Client: The target is bacterial ribonuclease HI, which cuts the RNA strand of RNA-DNA hybrids.

Its sequence is: MASTPNSVTLYTDGACSMNPGPGGYGAVILYGDGRREELSAGYKMTTNNRMEIMGAIAALSHLQEPSQVLLYTDSRYMVDAMSKGWAKKWKANGWQRNAKEKAKNPDLWETMLTLCEKHQVTFQWVKAHAGNKENERCDRLAVAAYQNNPNLVDEGFGKF

The starting design, a 64-residue minibinder, is: DSEKRKVLLRARETAKKYGMDDFAERFLKAAKEKDPGSKFFRQMYENAKTYLEVMAELEKRWNQ

Predicted starting complex, target first:
């Protein structure tokens, strides 16, 4: 590999009204050269956990080259699934969480795992509403997206 | 109010059809809300309308 891969810091957050309900995600991309980009999208009907995962997917998918990524999120669900190997285990078990229950959101986890083969991603938890400016910006982007522009369809929402 | 509760119950039945039991229970809870002017009732009614529209759209796409 190159001795100096692209280094990128991502902040992502998802939000959803009433769950299920309109929802959105926000993301901030901080490039190694100092550039900053913001992403957001609003959806007609979704869940909070789906928006959390979709925000990370959108940010990672936006990157033009394989990158070394530090991704901050306040979603313990996403950090645990990726950092503790739960998503890989669920996939290996045919998307079974245990003998009785299916893992939720397999469509999104498959996409996430593929992106994490392309990029070197470290998931880092941050506490929501605790003064992290970029996490708070992502929250505002997510809420504004579904309040102002909740026009997209989450195609995996109704599939189980 | 009666018509809005019917929409909520239709959304509940659709949620049950697709195995979304948690959402079905929330739609049912809203349909039983005594105060139709409450924020919970009003927001869940709007969500139920959108839910039914989205599920109809997704069903079309699944059958293609």

Where is the site?

Consultant: It lies on target loops: M18 to P22, K44 and M45, and a stretch from V153 to K159. The binder meets it mainly with its second and third helices. All structures and binding outcomes here are computed, and none is measured in an assay.

Client: Binder R61, in helix 3, forms a salt bridge with target E155. Suppose we mutate R to I at position 61. What happens to predicted binding?

Consultant: It likely weakens, and no reliable bound structure emerges. Isoleucine is short and uncharged, so it presumably cannot replace the pairing with E155.

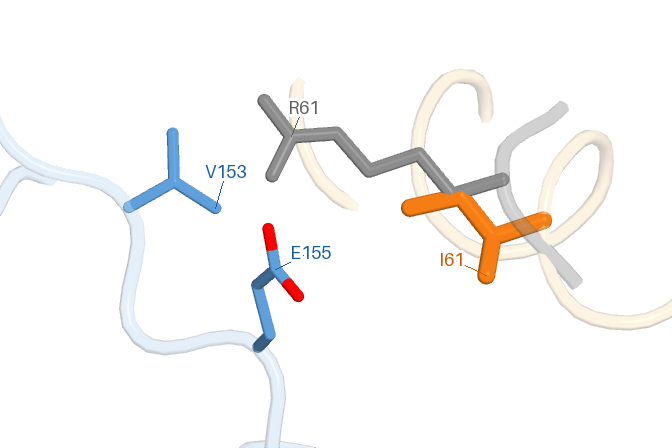
R to I at position 61 near target V153 and E155, with the old side chain gray, the new one orange and target residues blue. Here and below, any dashes link polar atoms that lie close in one sampled model; the text follows the consensus of the predictions, so the two can differ.

Client: In helix 3, binder N47 hydrogen-bonds to the backbone of target P20, and Y51 rests against target M45 and F157. Is a variant with N to M at position 47 and Y to W at position 51 predicted to bind more poorly than the current lead, our starting design?

Consultant: Yes, far more poorly, and its placement is uncertain. Methionine gives up the hydrogen bond and tryptophan may be too bulky, but the two effects cannot be separated.

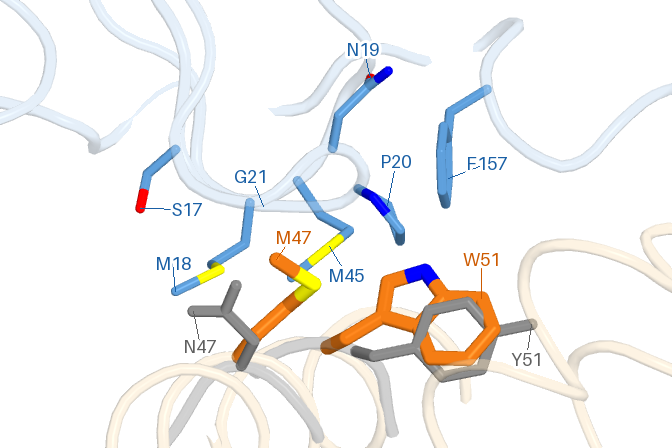
N to M at position 47 and Y to W at position 51, overlaid on the lead's pose near target P20, M45 and F157.

Client: Binder L58, also in helix 3, touches target V153 and E155. Tell me whether L to H at position 58 gains or loses predicted affinity.

Consultant: It loses affinity in the prediction, with no dependable binding geometry. A flat, polar ring probably fits beside V153 less well than branched, oily leucine.

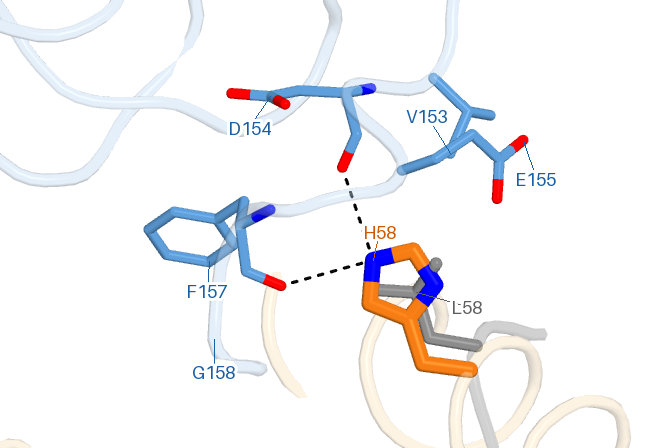
L to H at position 58, with target V153, E155 and F157.

Client: Binder R26, in helix 2, hydrogen-bonds to the backbone of target M18, and Q43, in helix 3, leans on that same residue. Is modelled binding impaired by R to W at position 26 with Q to W at position 43?

Consultant: Yes, severely, and the complex is no longer modelled with confidence. Two large rings may crowd the M18 loop, or the loss of arginine's hydrogen bond may be the cause.

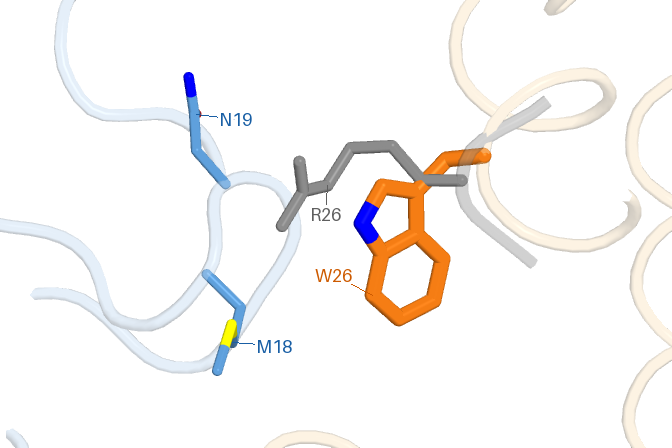
R to W at position 26, overlaid on the lead's pose beside target M18 and N19.

Client: Suppose we mutate Y to E at position 51, replacing the binder ring that lies against target M45 and F157. What is the expected effect?

Consultant: Binding probably weakens sharply, and no trustworthy pose is found. Glutamate removes the ring and brings a charge to a hydrophobic patch, where shedding water is likely to be costly.

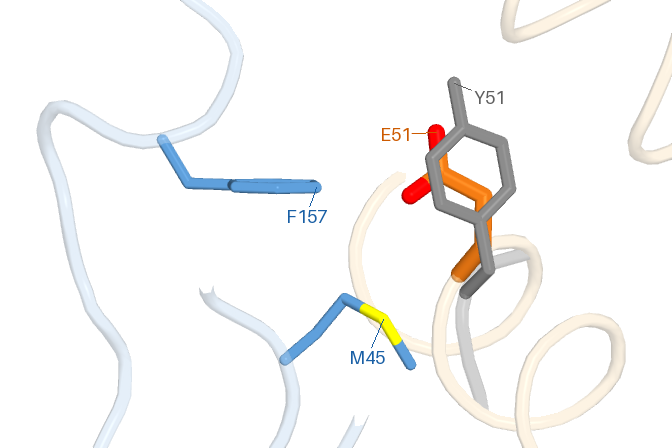
Y to E at position 51, overlaid on the lead's pose near target M45 and F157.

Client: Binder F23, in helix 2, contacts target N19, P20, T47 and F157. Does F to W at position 23 make a poorer predicted binder than the current lead?

Consultant: Yes, a much poorer one, with no clear docking position. Tryptophan is still aromatic and hydrophobic, so the likely problem is too little room between these loops.

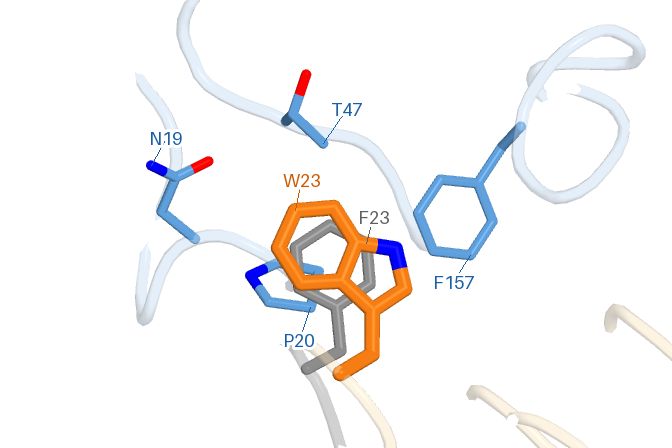
F to W at position 23, among target N19, P20, T47 and F157.

Client: Back to binder L58, against target V153 and E155. Does L to Q at position 58 gain or lose computed affinity?

Consultant: It loses computed affinity, and its contacts cannot be assigned reliably. Like histidine, glutamine changes both shape and polarity, which suggests that this spot prefers leucine's compact hydrocarbon.

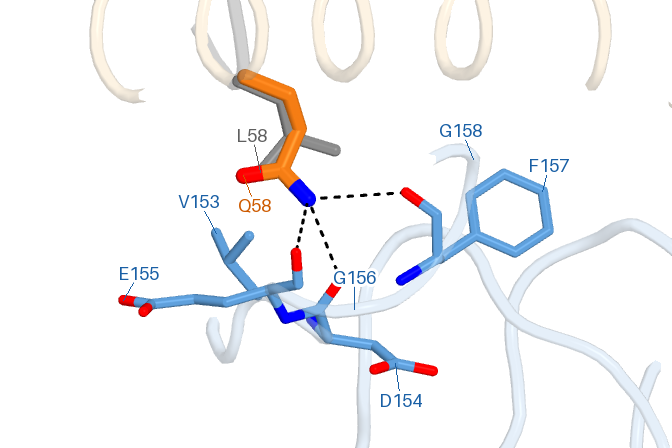
L to Q at position 58, beside target V153, E155 and F157.

Client: Is predicted binding impaired by F to E at position 23, where the binder's ring meets target N19, P20, T47 and F157?

Consultant: Yes, heavily, leaving the bound arrangement in doubt. Glutamate is smaller, so crowding is an unlikely explanation. More plausibly, its charge finds no partner next to P20 and F157.

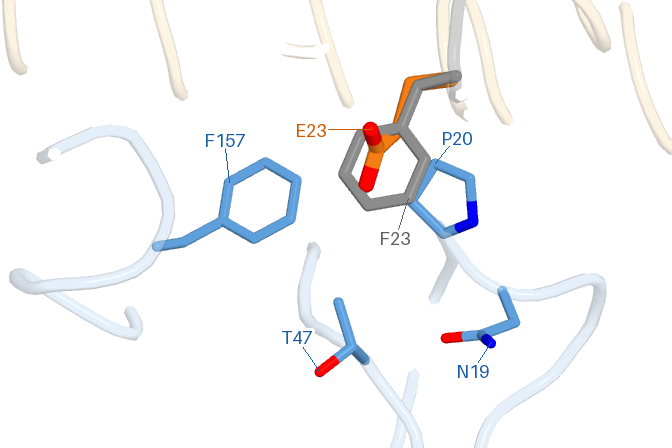
F to E at position 23, overlaid on the lead's pose near target N19, P20, T47 and F157.

Client: Suppose binder R61, the salt-bridge partner of target E155, undergoes R to H at position 61. What do the predictions say?

Consultant: Binding likely weakens, again without a convincing pose. Histidine is shorter and mostly neutral at physiological pH. Together with isoleucine, it suggests that E155 needs a partner with both reach and positive charge.

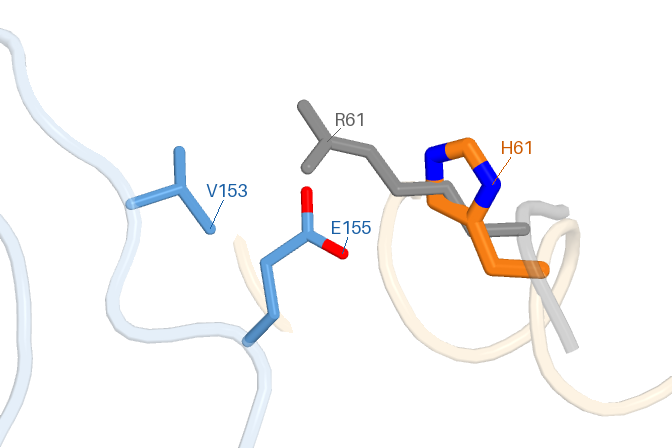
R to H at position 61, with target V153 and E155.

Client: With Y to N at position 51, replacing the binder's contact with target M45 and F157, is the variant expected to bind more poorly than the current lead?

Consultant: Yes, far more poorly, and where it sits is unclear. Asparagine is neutral, so charge alone seems not to explain the glutamate result. Both lack the broad ring that covers this patch.

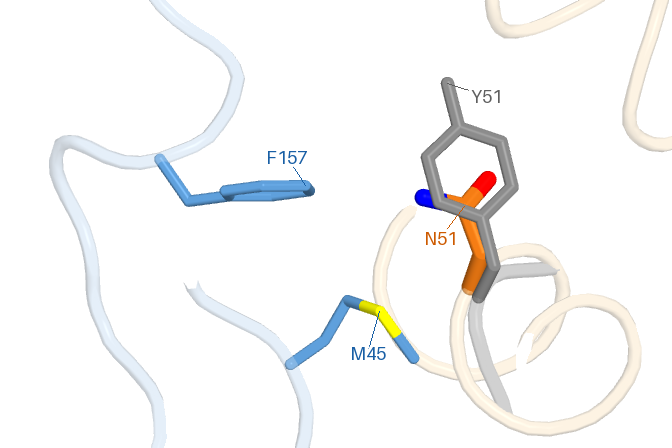
Y to N at position 51, overlaid on the lead's pose beside target M45 and F157.

Client: Binder T50, in helix 3, lies against target K44 and M45. Tell me whether T to I at position 50 gains or loses predicted affinity.

Consultant: It gains predicted affinity and becomes the current lead. I50 touches the same residues. Isoleucine keeps threonine's branching but swaps the hydroxyl for hydrocarbon, which probably suits M45 and the nonpolar stem of K44.

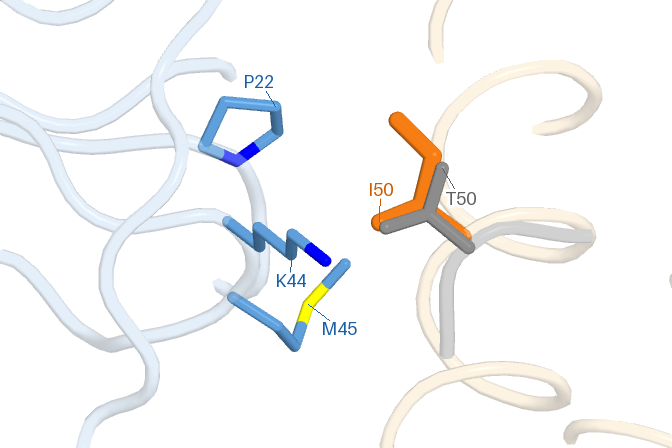
T to I at position 50, near target P22, K44 and M45.

Client: In this lead, binder N47 hydrogen-bonds to the backbone of target P20 and touches G21. Is modelled binding impaired by N to R at position 47?

Consultant: Yes, greatly. R47 hydrogen-bonds to target S17 and contacts M18 and P22, but the P20 bond disappears and binder Q43 loses touch with M18. The long side chain seems to overshoot its backbone partner, and its new contacts apparently do not compensate.

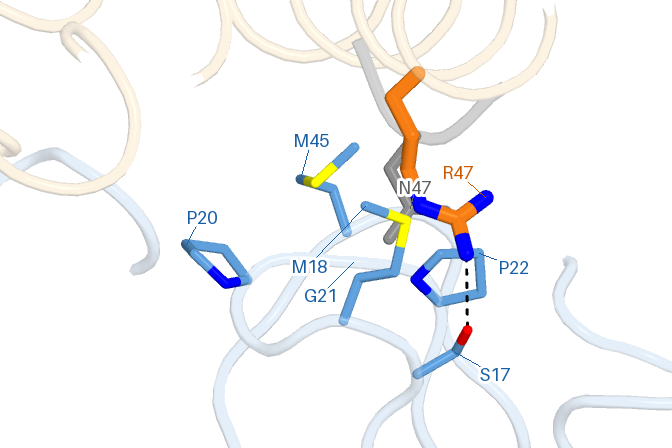
N to R at position 47, with target S17, M18, P20 and P22.

Client: Binder F23 now rests on target P20, T47 and F157. Suppose we introduce F to L at position 23. What happens to computed binding?

Consultant: It likely improves, and this variant takes over as the current lead, keeping I50. L23 itself touches only P20. Elsewhere, binder E53 gains a salt bridge to target K44, binder L58 reaches target F157, and binder R61 meets target V153. A smaller, still hydrophobic residue may let helix 3 settle closer, which also fits the results for bulky tryptophan and charged glutamate.

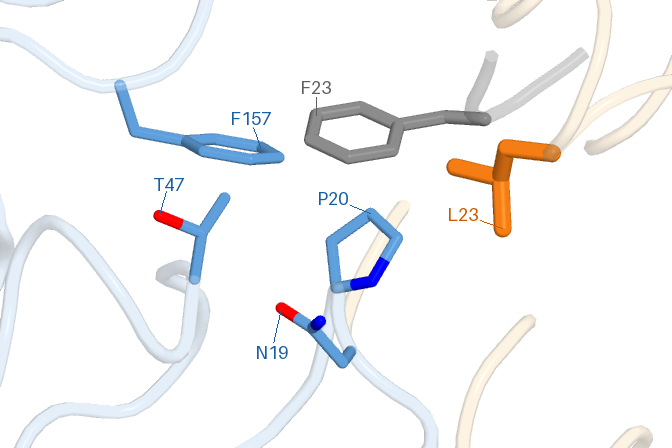
F to L at position 23, among target N19, P20, T47 and F157.

Client: Binder R26 now hydrogen-bonds to the backbones of target M18 and N19, while binder E53, in helix 3, pairs with target K44. Do R to A at position 26 and E to L at position 53 together give a poorer predicted binder?

Consultant: Yes, much poorer than the current lead, with no credible pose. Neither new side chain can make those polar links, though I cannot tell which loss matters more.

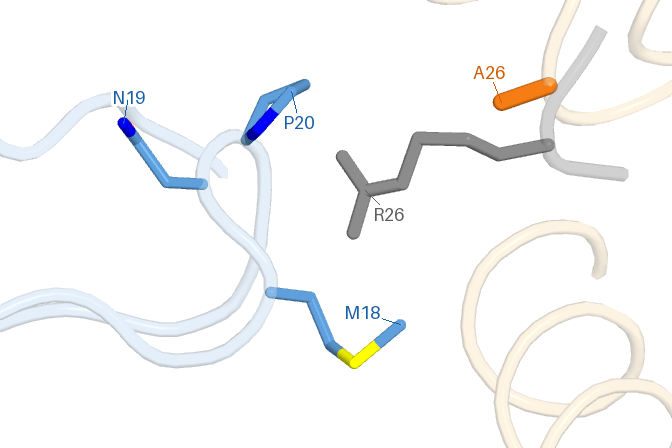
R to A at position 26, beside target M18, N19 and P20.

Client: Binder F27, in helix 2, has no consistent target contact, while binder N47 touches target M18 and hydrogen-bonds to the P20 backbone. Do F to Y at position 27 and N to H at position 47 together gain or lose expected affinity?

Consultant: They are expected to gain affinity, and both pass into the current lead. H47 keeps the P20 bond and M18 contact while adding target G21 and M45, although binder Q43 no longer touches M18. Y27 still makes no lasting target contact. Histidine plausibly adds surface while preserving a bond that arginine loses and methionine cannot form, but neither mutation is tested alone, so credit stays with the pair.

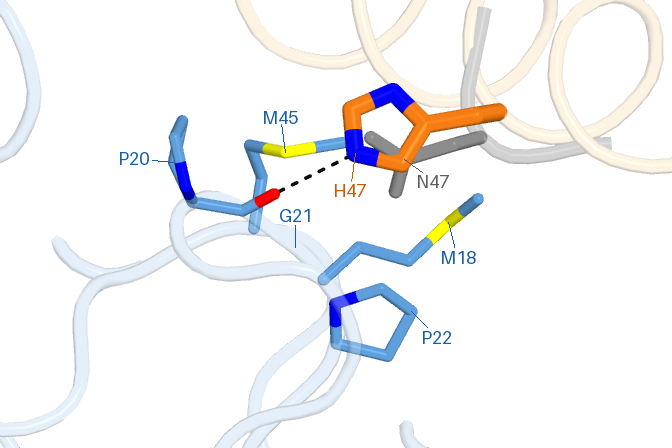
N to H at position 47, with target M18, P20, G21 and M45.

Client: Binder E53 pairs with target K44, and binder R61 lies along target V153 and E155, forming a salt bridge with the latter. Is predicted binding impaired by E to L at position 53 with R to Y at position 61?

Consultant: Yes, strongly. Neither L53 nor Y61 holds a stable contact with the target. Losing both salt bridges is the likely reason. Earlier variants support a role for R61, but E53 is never changed by itself, so its share is uncertain.

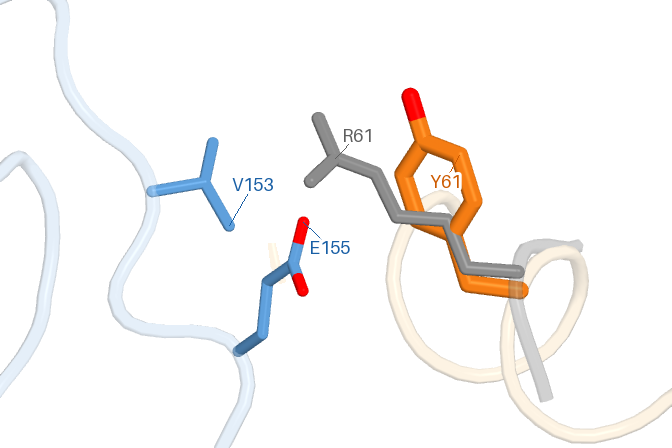
R to Y at position 61, near target V153 and E155.

Client: Suppose we make Y to F at position 51, where the binder still meets target M45 and F157. What is the predicted result?

Consultant: Probably little change at all, so the current lead keeps Y51. F51 contacts the same residues, and binder W62 picks up a hydrogen bond to the backbone of target E155 without an evident benefit. The six-membered ring appears to be what counts, with the hydroxyl dispensable.

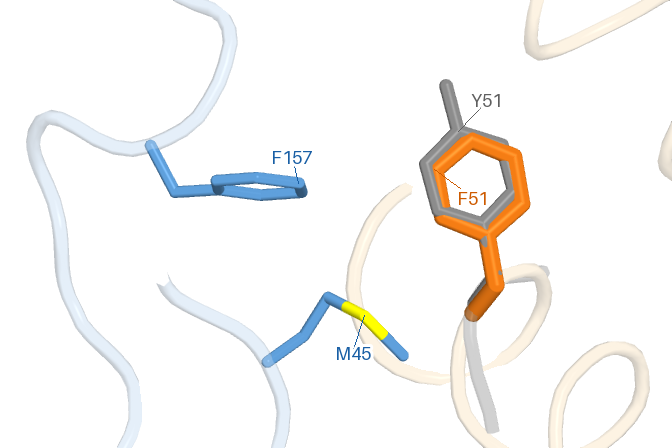
Y to F at position 51, against target M45 and F157.

Client: Binder L58 now contacts target V153, E155 and F157. Is the variant with L to M at position 58 predicted to bind more poorly than the current lead?

Consultant: Yes, it is a poorer predicted binder. M58 retains only the E155 contact. Since methionine is hydrophobic too, leucine's branched shape probably matters for meeting V153 and F157 together.

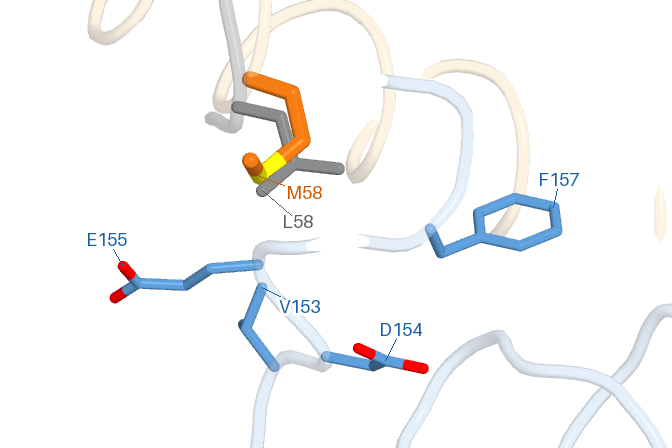
L to M at position 58, with target V153, E155 and F157.

Client: Which design comes out best overall?

Consultant: The one carrying F to L at position 23, F to Y at position 27, N to H at position 47 and T to I at position 50. It is predicted to bind far better than the start, with a confidently modelled interface.

Its sequence is: DSEKRKVLLRARETAKKYGMDDLAERYLKAAKEKDPGSKFFRQMYEHAKIYLEVMAELEKRWNQ

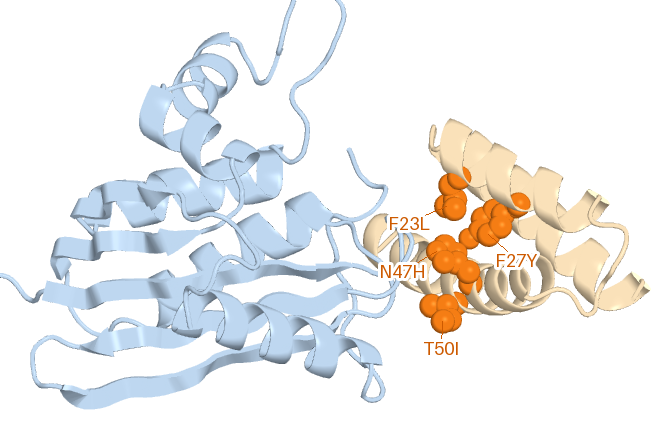
The final complex, with the target pale blue, the binder pale orange and side chains that differ from the start as orange spheres.

Client: What does this target want from a binder?

Consultant: The predictions favor well-fitted hydrophobic side chains flanked by polar links. On the binder, that means leucine at 23 against target P20, isoleucine at 50 against K44 and M45, tyrosine or phenylalanine at 51 across M45 and F157, and leucine at 58 against V153 and F157. Binder M20, M44, V54, M55 and W62 also line the interface, but are untested.

For polar links, they favor arginine at 61 facing target E155 and a compact donor at 47 for the P20 backbone, best seen as histidine accompanied by Y27. Binder R26, on the backbones of target M18 and N19, and binder E53, opposite target K44, look worth keeping, though that evidence comes from paired mutations.

They disfavor extra bulk or negative charge at 23, arginine at 47, small polar or acidic residues at 51, polar or unbranched replacements at 58, and giving up the long, positively charged side chain at 61.